# Fitting a nanobody around a histidine on an OsmC family protein

A histidine sits on a strand of this OsmC family protein with a glutamate two positions away on either side. Its ring can lie against other side chains, while its acidic neighbours can accept hydrogen bonds. The site around it takes in nearby strands and a helix rich in charged residues.

The target's sequence is: MAKVSVTWQREDLLLEAENDTGNKIMLDSSASGVGKNRGARPLQLLLMGLAGCTSMDVISILKKMREPLEDFHVDVNAEQATEHPHVYTEIHVEYVITGDVKEESVQKAIRLSEERYCSANAMLRQAATITSSYRIIRPEPMPA

The binder is a 112-residue nanobody, which starts as: EVQLVESGGGLVQAGGSLRLSCVASGINANVKHMAWYRQPPGNERDWVATIAKSFINYADSVKGRFTVSRDNAKNTLYLQMNSLEPEDTATYYCWDTLTWIWGQGTLVTVSS

This is the structural model for those sequences.
């Protein structure tokens, strides 16, 4: 059973979200509305959840493969429908992996996450087209 | 059953231009969500560009010189390469970012 809470901070649309172990995230509306960008917009949390979920999978899998991972990040870009309720229609996940890692291992780790382990991907791909790509940044070769 | 076939590679002088094509064929084939990668001789495969419905991203090394486009009616993806440098020498692959299907590759050699 999963539980989260959202509490209005009694100022405009500023909200505080809290999980069941005390971690907090601020939510706000966009600057064009009543918000002041003091937190993420609620819909962005879906993208952050997707990025975080798959990041934990890919990092874990690459470490289990003993690949020399040096750094990692994910960029997520999404398009929204023009009509209400402006759902995400297309989501693209770009993996940026730094290290002298094998391309085959990177491909395998991402495919395992996207097809088997990432709950956020499994949920969101029922509502949006999810595409992905990867970039491997290799450190300069060590002197022989 | 979807297949991607690149063409248009060849030998070109530094400063020159080439246009690569990638044709998608098979049941439900399309070029809506695609990328270009390249593999220099003796090196690992590098990302070049990604094209989706409403955005195109380029690697810094090709930005301003390369342009991705597509013709959805012909299921064809293009890579226009201008101001080519010897460092652009590589086998170029198209890749479907939805299905993760690779093309066979087409070799581009840029001579000085």
């Amino acid at each position: 059973m999963a539980k989260v809470s959202v509490t209005w901070q009694r100022e405009d649309l500023l909200l505080e979200a809290e999980n069941d172990t005390g971690n907090k995230i601020m939510l706000d509306s966009s600057a064009s509305g009543v918000g002041k960008n003091r937190g993420a917009r609620p819909l962005q949390l879906l993208l952050m959840g997707l990025a975080g979920c798959t990041s934990m999978d890919v990092i874990s899998i690459l470490k289990k493969m003993r690949e020399p991972l040096e750094d990692f990040h994910v960029d997520v870009n999404a398009e929204q429908a023009t009509e209400h309720p402006h759902v995400y229609t297309e989501i693209h996940v770009e993996y940026v992996i730094t290290g002298d890692v094998k391309e085959e291992s990177v491909q395998k780790a991402i495919r395992l996450s996207e097809e088997r382990y990432c709950s956020a991907n499994a949920m969101l791909r029922q509502a949006a087209t999810i595409t992905s790509s990867y970039r491997i940044i290799r450190p300069e070769p060590m002197p022989a | 059953e979807v297949q991607l076939v690149e063409s248009g590679g060849g030998l070109v002088q530094a400063g020159g231009s080439l246009r690569l094509s990638c044709v998608a064929s098979g049941i439900n084939a399309n070029v809506k969500h695609m990328a270009w990668y390249r593999q220099p001789p003796g090196n690992e495969r590098d990302w070049v560009a990604t094209i989706a419905k409403s955005f195109i991203n380029y690697a810094d090394s090709v930005k301003g010189r390369f342009t991705v486009s597509r013709d959805n009616a012909k299921n064809t993806l293009y890579l226009q390469m201008n101001s080519l440098e010897p460092e652009d020498t590589a086998t170029y692959y198209c890749w479907d970012t939805l299905t993760w299907i690779w093309g066979q590759g087409t070799l581009v050699t840029v001579s000085s």

All structures and changes in binding here come from computation, not experiment. Numbering runs sequentially along each chain, with no antibody scheme. Each mutant is compared with the parent, the best design so far.

At the outset, the nanobody's CDR1 and CDR2 face the target's E79, E90 and H92, the histidine in question. CDR3 runs along the target strand from T131 to Y134 and reaches the helix around R111, while the framework meets the target's E103, Y134, R135 and R138.

## CDR3 and CDR2, from helix to strands

The first mutant combines T50V in CDR2 with W100Y in CDR3, and the predicted effect is negative. Position 50 only grazes the target's H92 and S133, before and after. W100 spreads across the target's Q107, I110, R111 and Y134, whereas tyrosine rests only against R111, keeping a hydrogen bond to S132 and adding one to E114. Lost surface contact may outweigh that gain, though the changes are not separated.

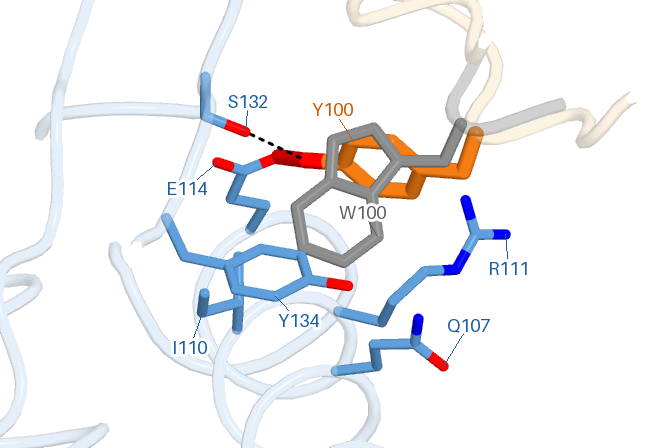
W100Y near Q107, I110, R111, E114, S132 and Y134, with the old side chain gray, the new one orange and target residues blue. These views use one predicted model apiece and draw its polar contacts as dashes; the text goes by what most predictions agree on, which may be fewer bonds.

With F55I in CDR2 and L98H in CDR3, the modelled interface deteriorates sharply. Isoleucine gives up the target's H92 for N77, A78 and E79, while the new histidine touches T131 as leucine did. Losing the ring against H92 could be costly, as could making position 98 polar.

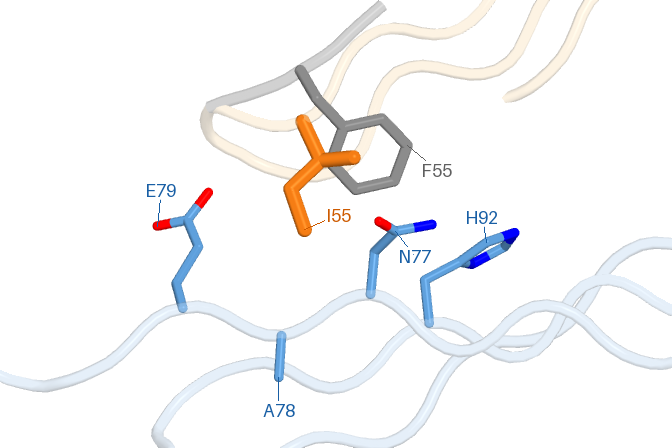
F55I beside the target's N77, A78, E79 and H92.

Combining T50V and W100Y with W95Y in CDR3 improves the modelled interface. W95 lay along the target's S132, S133 and Y134, yet its replacement merely brushes S132. Meanwhile the binder's T97 settles against S132, and Y100 meets R111 and E115 while hydrogen-bonding to E114. Only W95Y separates this mutant from the first, so it makes the difference in this background, perhaps because a smaller ring lets CDR3 sit differently. This mutant becomes the parent.

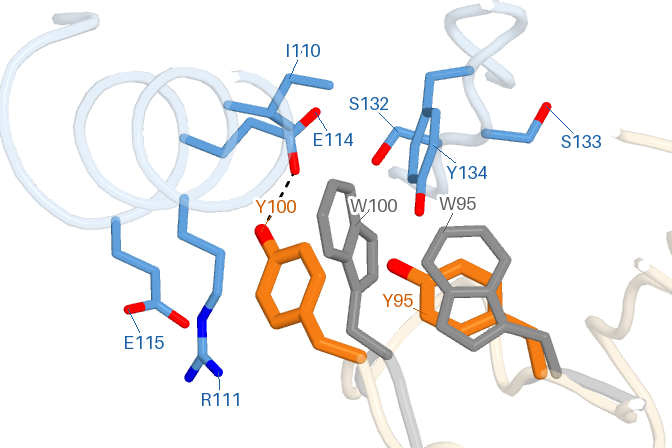
W100Y and W95Y among the target's R111, E114, E115, S132, S133 and Y134.

Next comes F55Y alone, and its predicted effect is positive. The ring still lies against the target's N77 and H92, and the added hydroxyl brings hydrogen bonds to N77 and E94. Tyrosine appears to suit this spot by satisfying polar neighbours without giving up the aromatic contact. The change is carried forward.

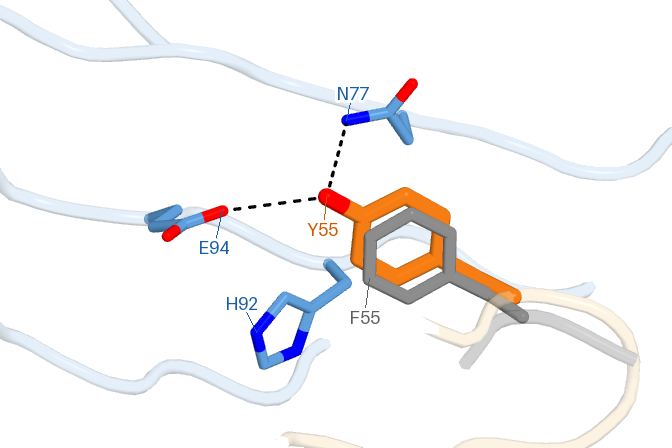
F55Y with the target's N77, H92 and E94.

L98F leaves the modelled interface essentially unchanged. Phenylalanine keeps leucine's contact with the target's T131 and extends to T129, but the extra reach brings no clear benefit. The parent keeps leucine.

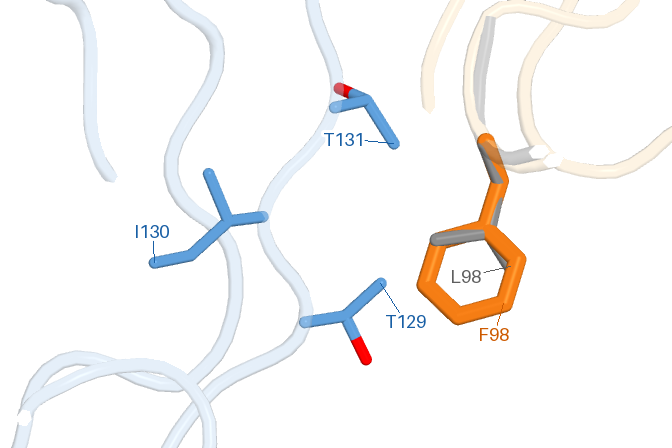
L98F next to the target's T129, I130 and T131.

The predicted effect of K53N with Y55T, both in CDR2, is negative. Asparagine hardly reaches the target's E90, where lysine rested, and threonine abandons N77, H92 and E94 for a faint touch on E79. The binder's A52 gains contact with H92, but that apparently cannot make up for what is lost.

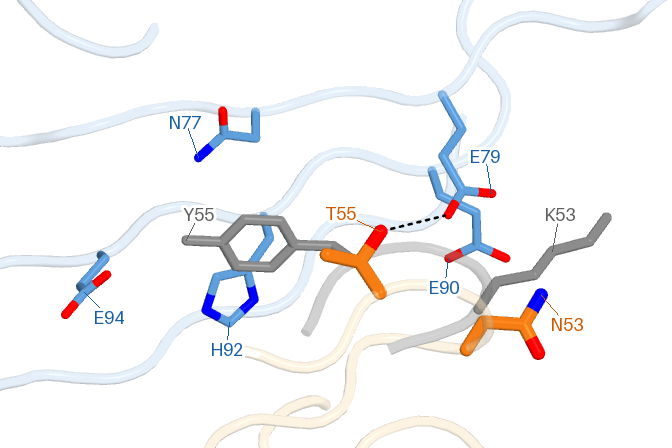
K53N and Y55T facing the target's N77, E79, E90, H92 and E94.

When S54N in CDR2 is paired with Y100L, the modelled interface deteriorates markedly. Asparagine preserves hydrogen bonding to the target's E79 and adds contact there. Leucine, however, loses R111 and E115 and has no group to donate a hydrogen bond to E114, making it the likelier culprit.

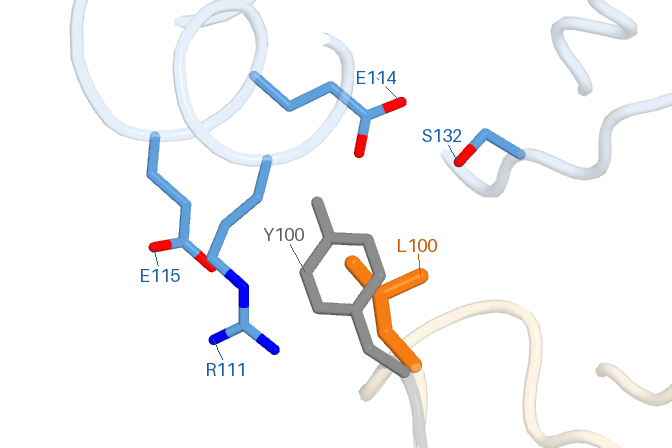
Y100L near the target's R111, E114, E115 and S132.

H33N in CDR1, together with V50T and Y100D, has a strongly negative predicted effect. The mutant cannot be placed reliably on the target, so its contacts are unknown. In the parent, H33 hydrogen-bonds to the target's E90 and touches T129 and T131, while V50 leans on H92. Disturbing these could hurt, as could putting an aspartate near the acidic E114 and E115.

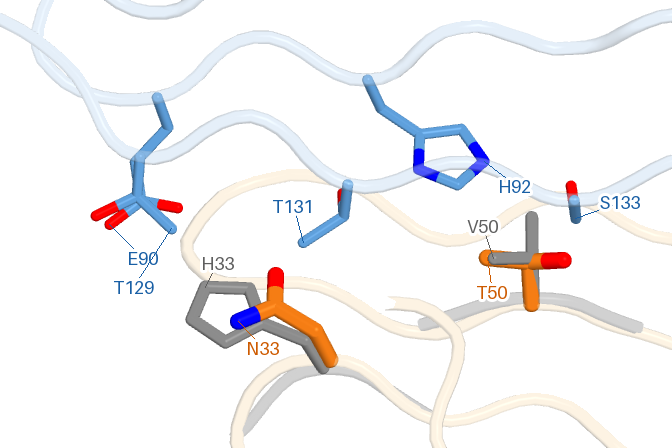
H33N and V50T, laid onto the parent's pose, with the target's E90, H92, T129 and T131.

The modelled interface improves with N28D in CDR1 and K53G in CDR2. Position 28 has no lasting contact with the target in either form. Glycine gives up lysine's contact with the target's E90 and only skims E79, while the binder's A52 comes to rest against H92. Glycine's flexibility may let the loop settle closer, but neither change is tested alone. Both pass into the new parent.

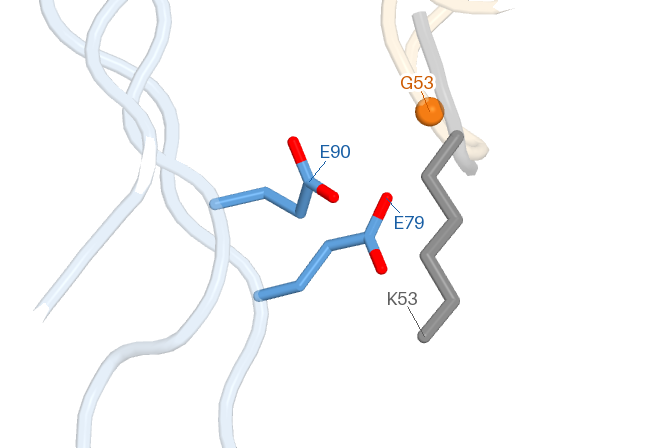
K53G beside the target's E79 and E90.

## The helix face and the strands around H92

On its own, Y100N has a negative predicted effect. Asparagine touches the target's R111 and hydrogen-bonds to it, but tyrosine's links to E114 and E115 disappear. Across the interface, the binder's Y55 also loses close contact with E94. A short polar side chain seems unable to span this part of the helix.

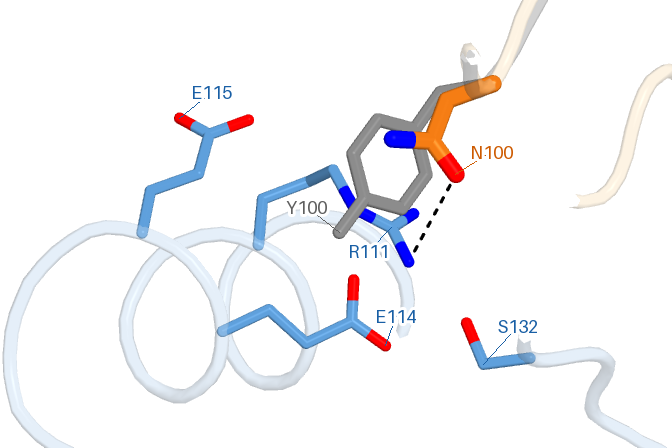
Y100N with the target's R111, E114, E115 and S132.

A mutant carrying S54K, Y55D and Y100M makes the modelled interface deteriorate steeply. Lysine keeps the backbone hydrogen bond to the target's E79 but loses the one from serine's side chain. Aspartate disengages from the target, possibly repelled by nearby glutamates, and the binder's N57 loses its hydrogen bond to E94. Methionine retains only R111. With so much disturbed, no single change can be blamed.

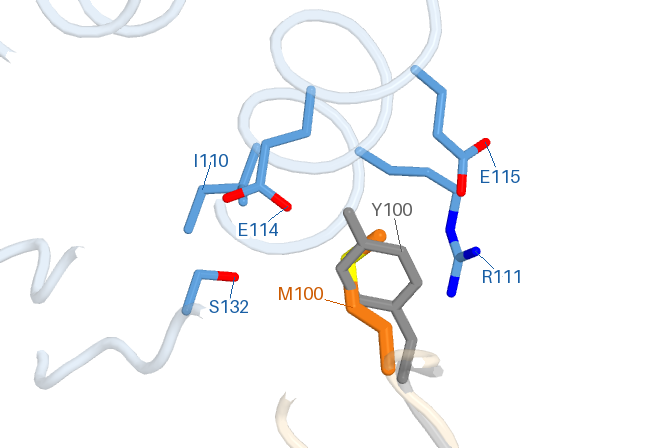
Y100M near the target's I110, R111, E114 and E115.

For H33N, V50H and S54R together, the predicted effect is again strongly negative. No dependable binding arrangement emerges. The changes replace side chains that meet the target's E90, H92 and E79, respectively, and the larger newcomers may crowd the strands. Both mutants that cannot be placed share H33N, which casts suspicion on it without isolating it.

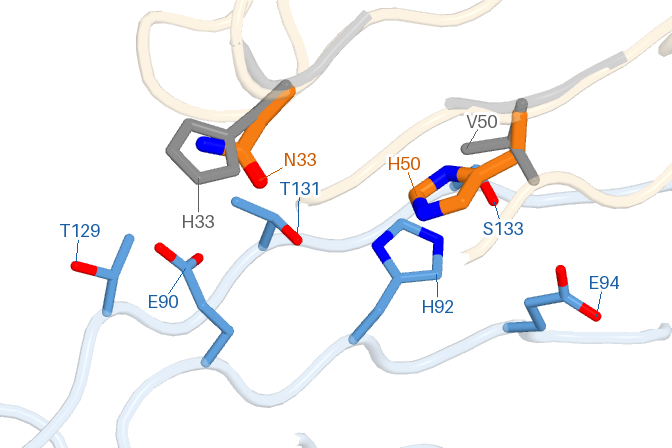
V50H and H33N, overlaid on the parent's pose, with the target's E90, H92, E94, T129 and T131.

A52L in CDR2 and T97A in CDR3 cause a large deterioration of the modelled interface. Leucine stays against the target's H92 and adds a backbone hydrogen bond to it. Alanine retains the backbone pairing with S132 but loses threonine's close fit against H92 and S132. The binder's V50 also parts from H92, and N57 from E94. The space around the histidine may depend on a particular combination of small side chains.

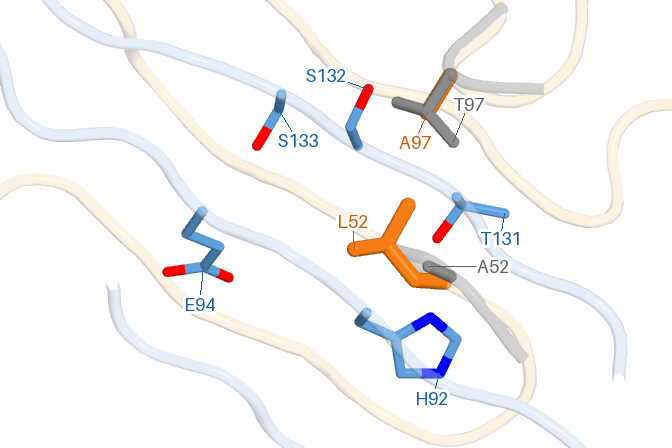
A52L and T97A around the target's H92, E94, T131, S132 and S133.

The predicted effect of S54K, Y55W and Y100W is heavily negative. Lysine again lacks serine's side-chain bond to the target's E79. W55 holds on to N77 and H92 but lets go of E94, and W100 covers R111, E114 and E115 without hydrogen-bonding to E114. Larger rings apparently do not compensate for the missing bonds to these glutamates.

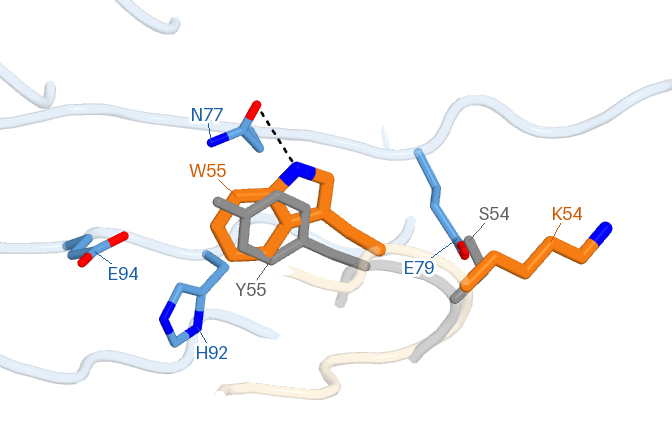
Y55W and S54K opposite the target's N77, E79, H92 and E94.

With L98F and Y100F, the modelled interface deteriorates. F98 reaches the target's T129 and T131 as before, while F100 keeps R111 but loses E115 and the hydrogen bond to E114. Since L98F was neutral in an earlier parent, the missing hydroxyl at position 100 is the probable cause.

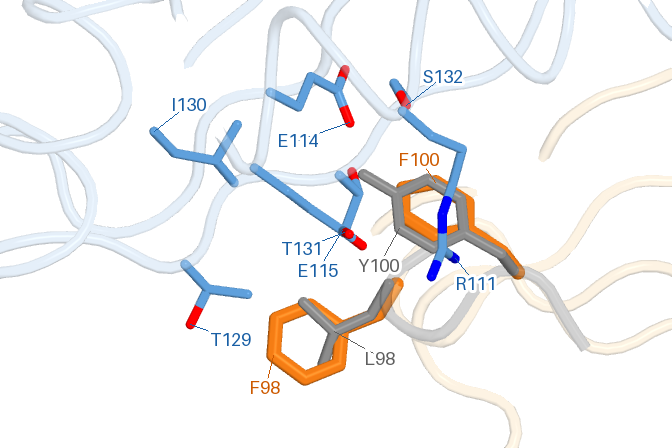
Y100F and L98F with the target's R111, E114, E115, T129 and T131.

## CDR2 against N77, E79 and E94

Pairing V50Q with Y55K gives a strongly negative predicted effect. Glutamine adds hydrogen bonds to the target's H92 and S133, but lysine leaves N77, H92 and E94, making only glancing contact with E79. The binder's N57 loses its bond to E94 too. A positive charge near glutamates does not appear to replace a well-seated ring, though glutamine may share the blame.

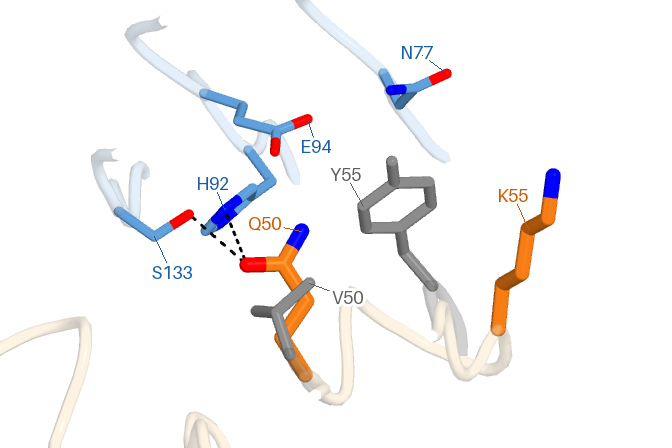
Y55K and V50Q near the target's N77, H92, E94 and S133.

After the single change G53T, the modelled interface deteriorates. Threonine makes more contact than glycine, resting against the target's E79 and hydrogen-bonding to E90. Yet the binder's A52 loses H92, and Y55 sits less closely against E94. A branched side chain here may shift the loop, gaining local contacts at its neighbours' expense.

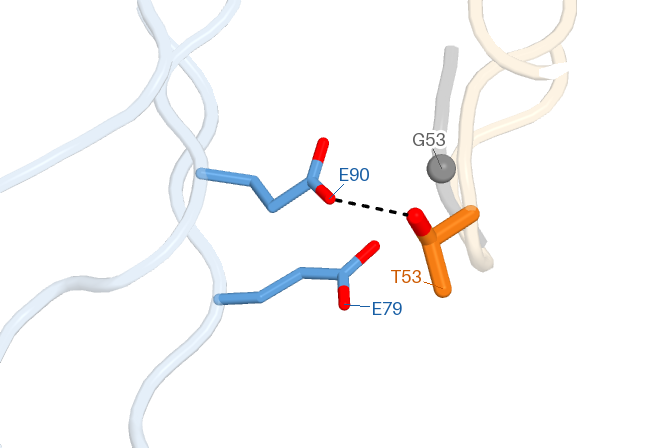
G53T beside the target's E79 and E90.

Y55S, also made alone, has a negative predicted effect. Serine has a hydroxyl but makes no persistent contact with the target, and the binder's V50 and N57 lose their respective contacts with H92 and E94. This suggests that tyrosine's ring both carries the hydroxyl to its partners and steadies the surrounding residues.

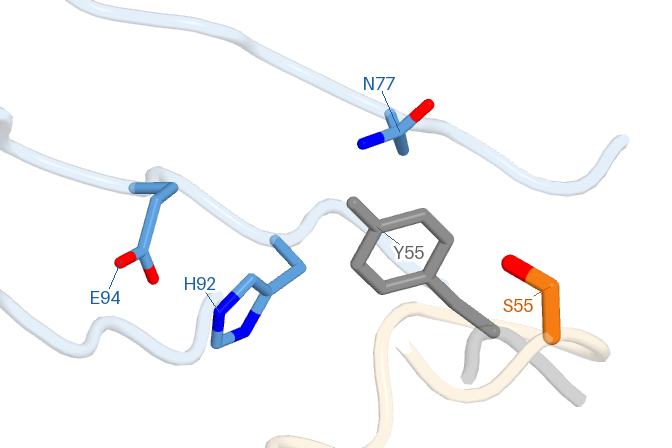
Y55S with the target's N77, H92 and E94.

## The whole interface

The best design carries N28D, T50V, K53G, F55Y, W95Y and W100Y. Its modelled interface is confidently predicted and greatly improved over the start.

Its sequence is: EVQLVESGGGLVQAGGSLRLSCVASGIDANVKHMAWYRQPPGNERDWVAVIAGSYINYADSVKGRFTVSRDNAKNTLYLQMNSLEPEDTATYYCYDTLTYIWGQGTLVTVSS

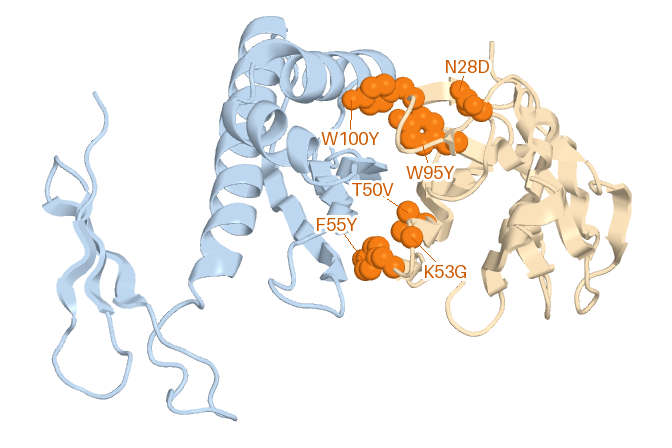
The final complex, with the target pale blue, the binder pale orange and side chains that differ from the start shown as orange spheres.

The predictions favor tyrosine at binder position 55, with its ring against the target's H92 and hydrogen bonds to N77 and E94. They also favor tyrosine at 100, lying across R111 and E115 and bonding to E114, provided it comes with tyrosine rather than tryptophan at 95. Short replacements, or the loss of the hydroxyl, are disfavored at both 55 and 100.

Around the target's H92, the favored arrangement is compact: binder residues V50, A52 and T97 touch the ring, with glycine at 53. The binder's H33, S54 and N57 supply hydrogen bonds to the target's E90, E79 and E94, respectively, and T97 pairs its backbone with S132. Position 98 accepts leucine or phenylalanine. Support for keeping 33, 50, 52, 54 and 97 comes only from combined changes, and N57 is never varied.

The framework is likewise untested, but holds the other end of the site: the binder's E44 and R45 form salt bridges with R138 and E103, Y37 and W102 meet Y134, and W47 meets R135. Elsewhere, the predictions favor avoiding extra bulk around H92, charge in place of either tyrosine at 55 or 100, and new hydrogen bonds that cost neighbouring residues their fit.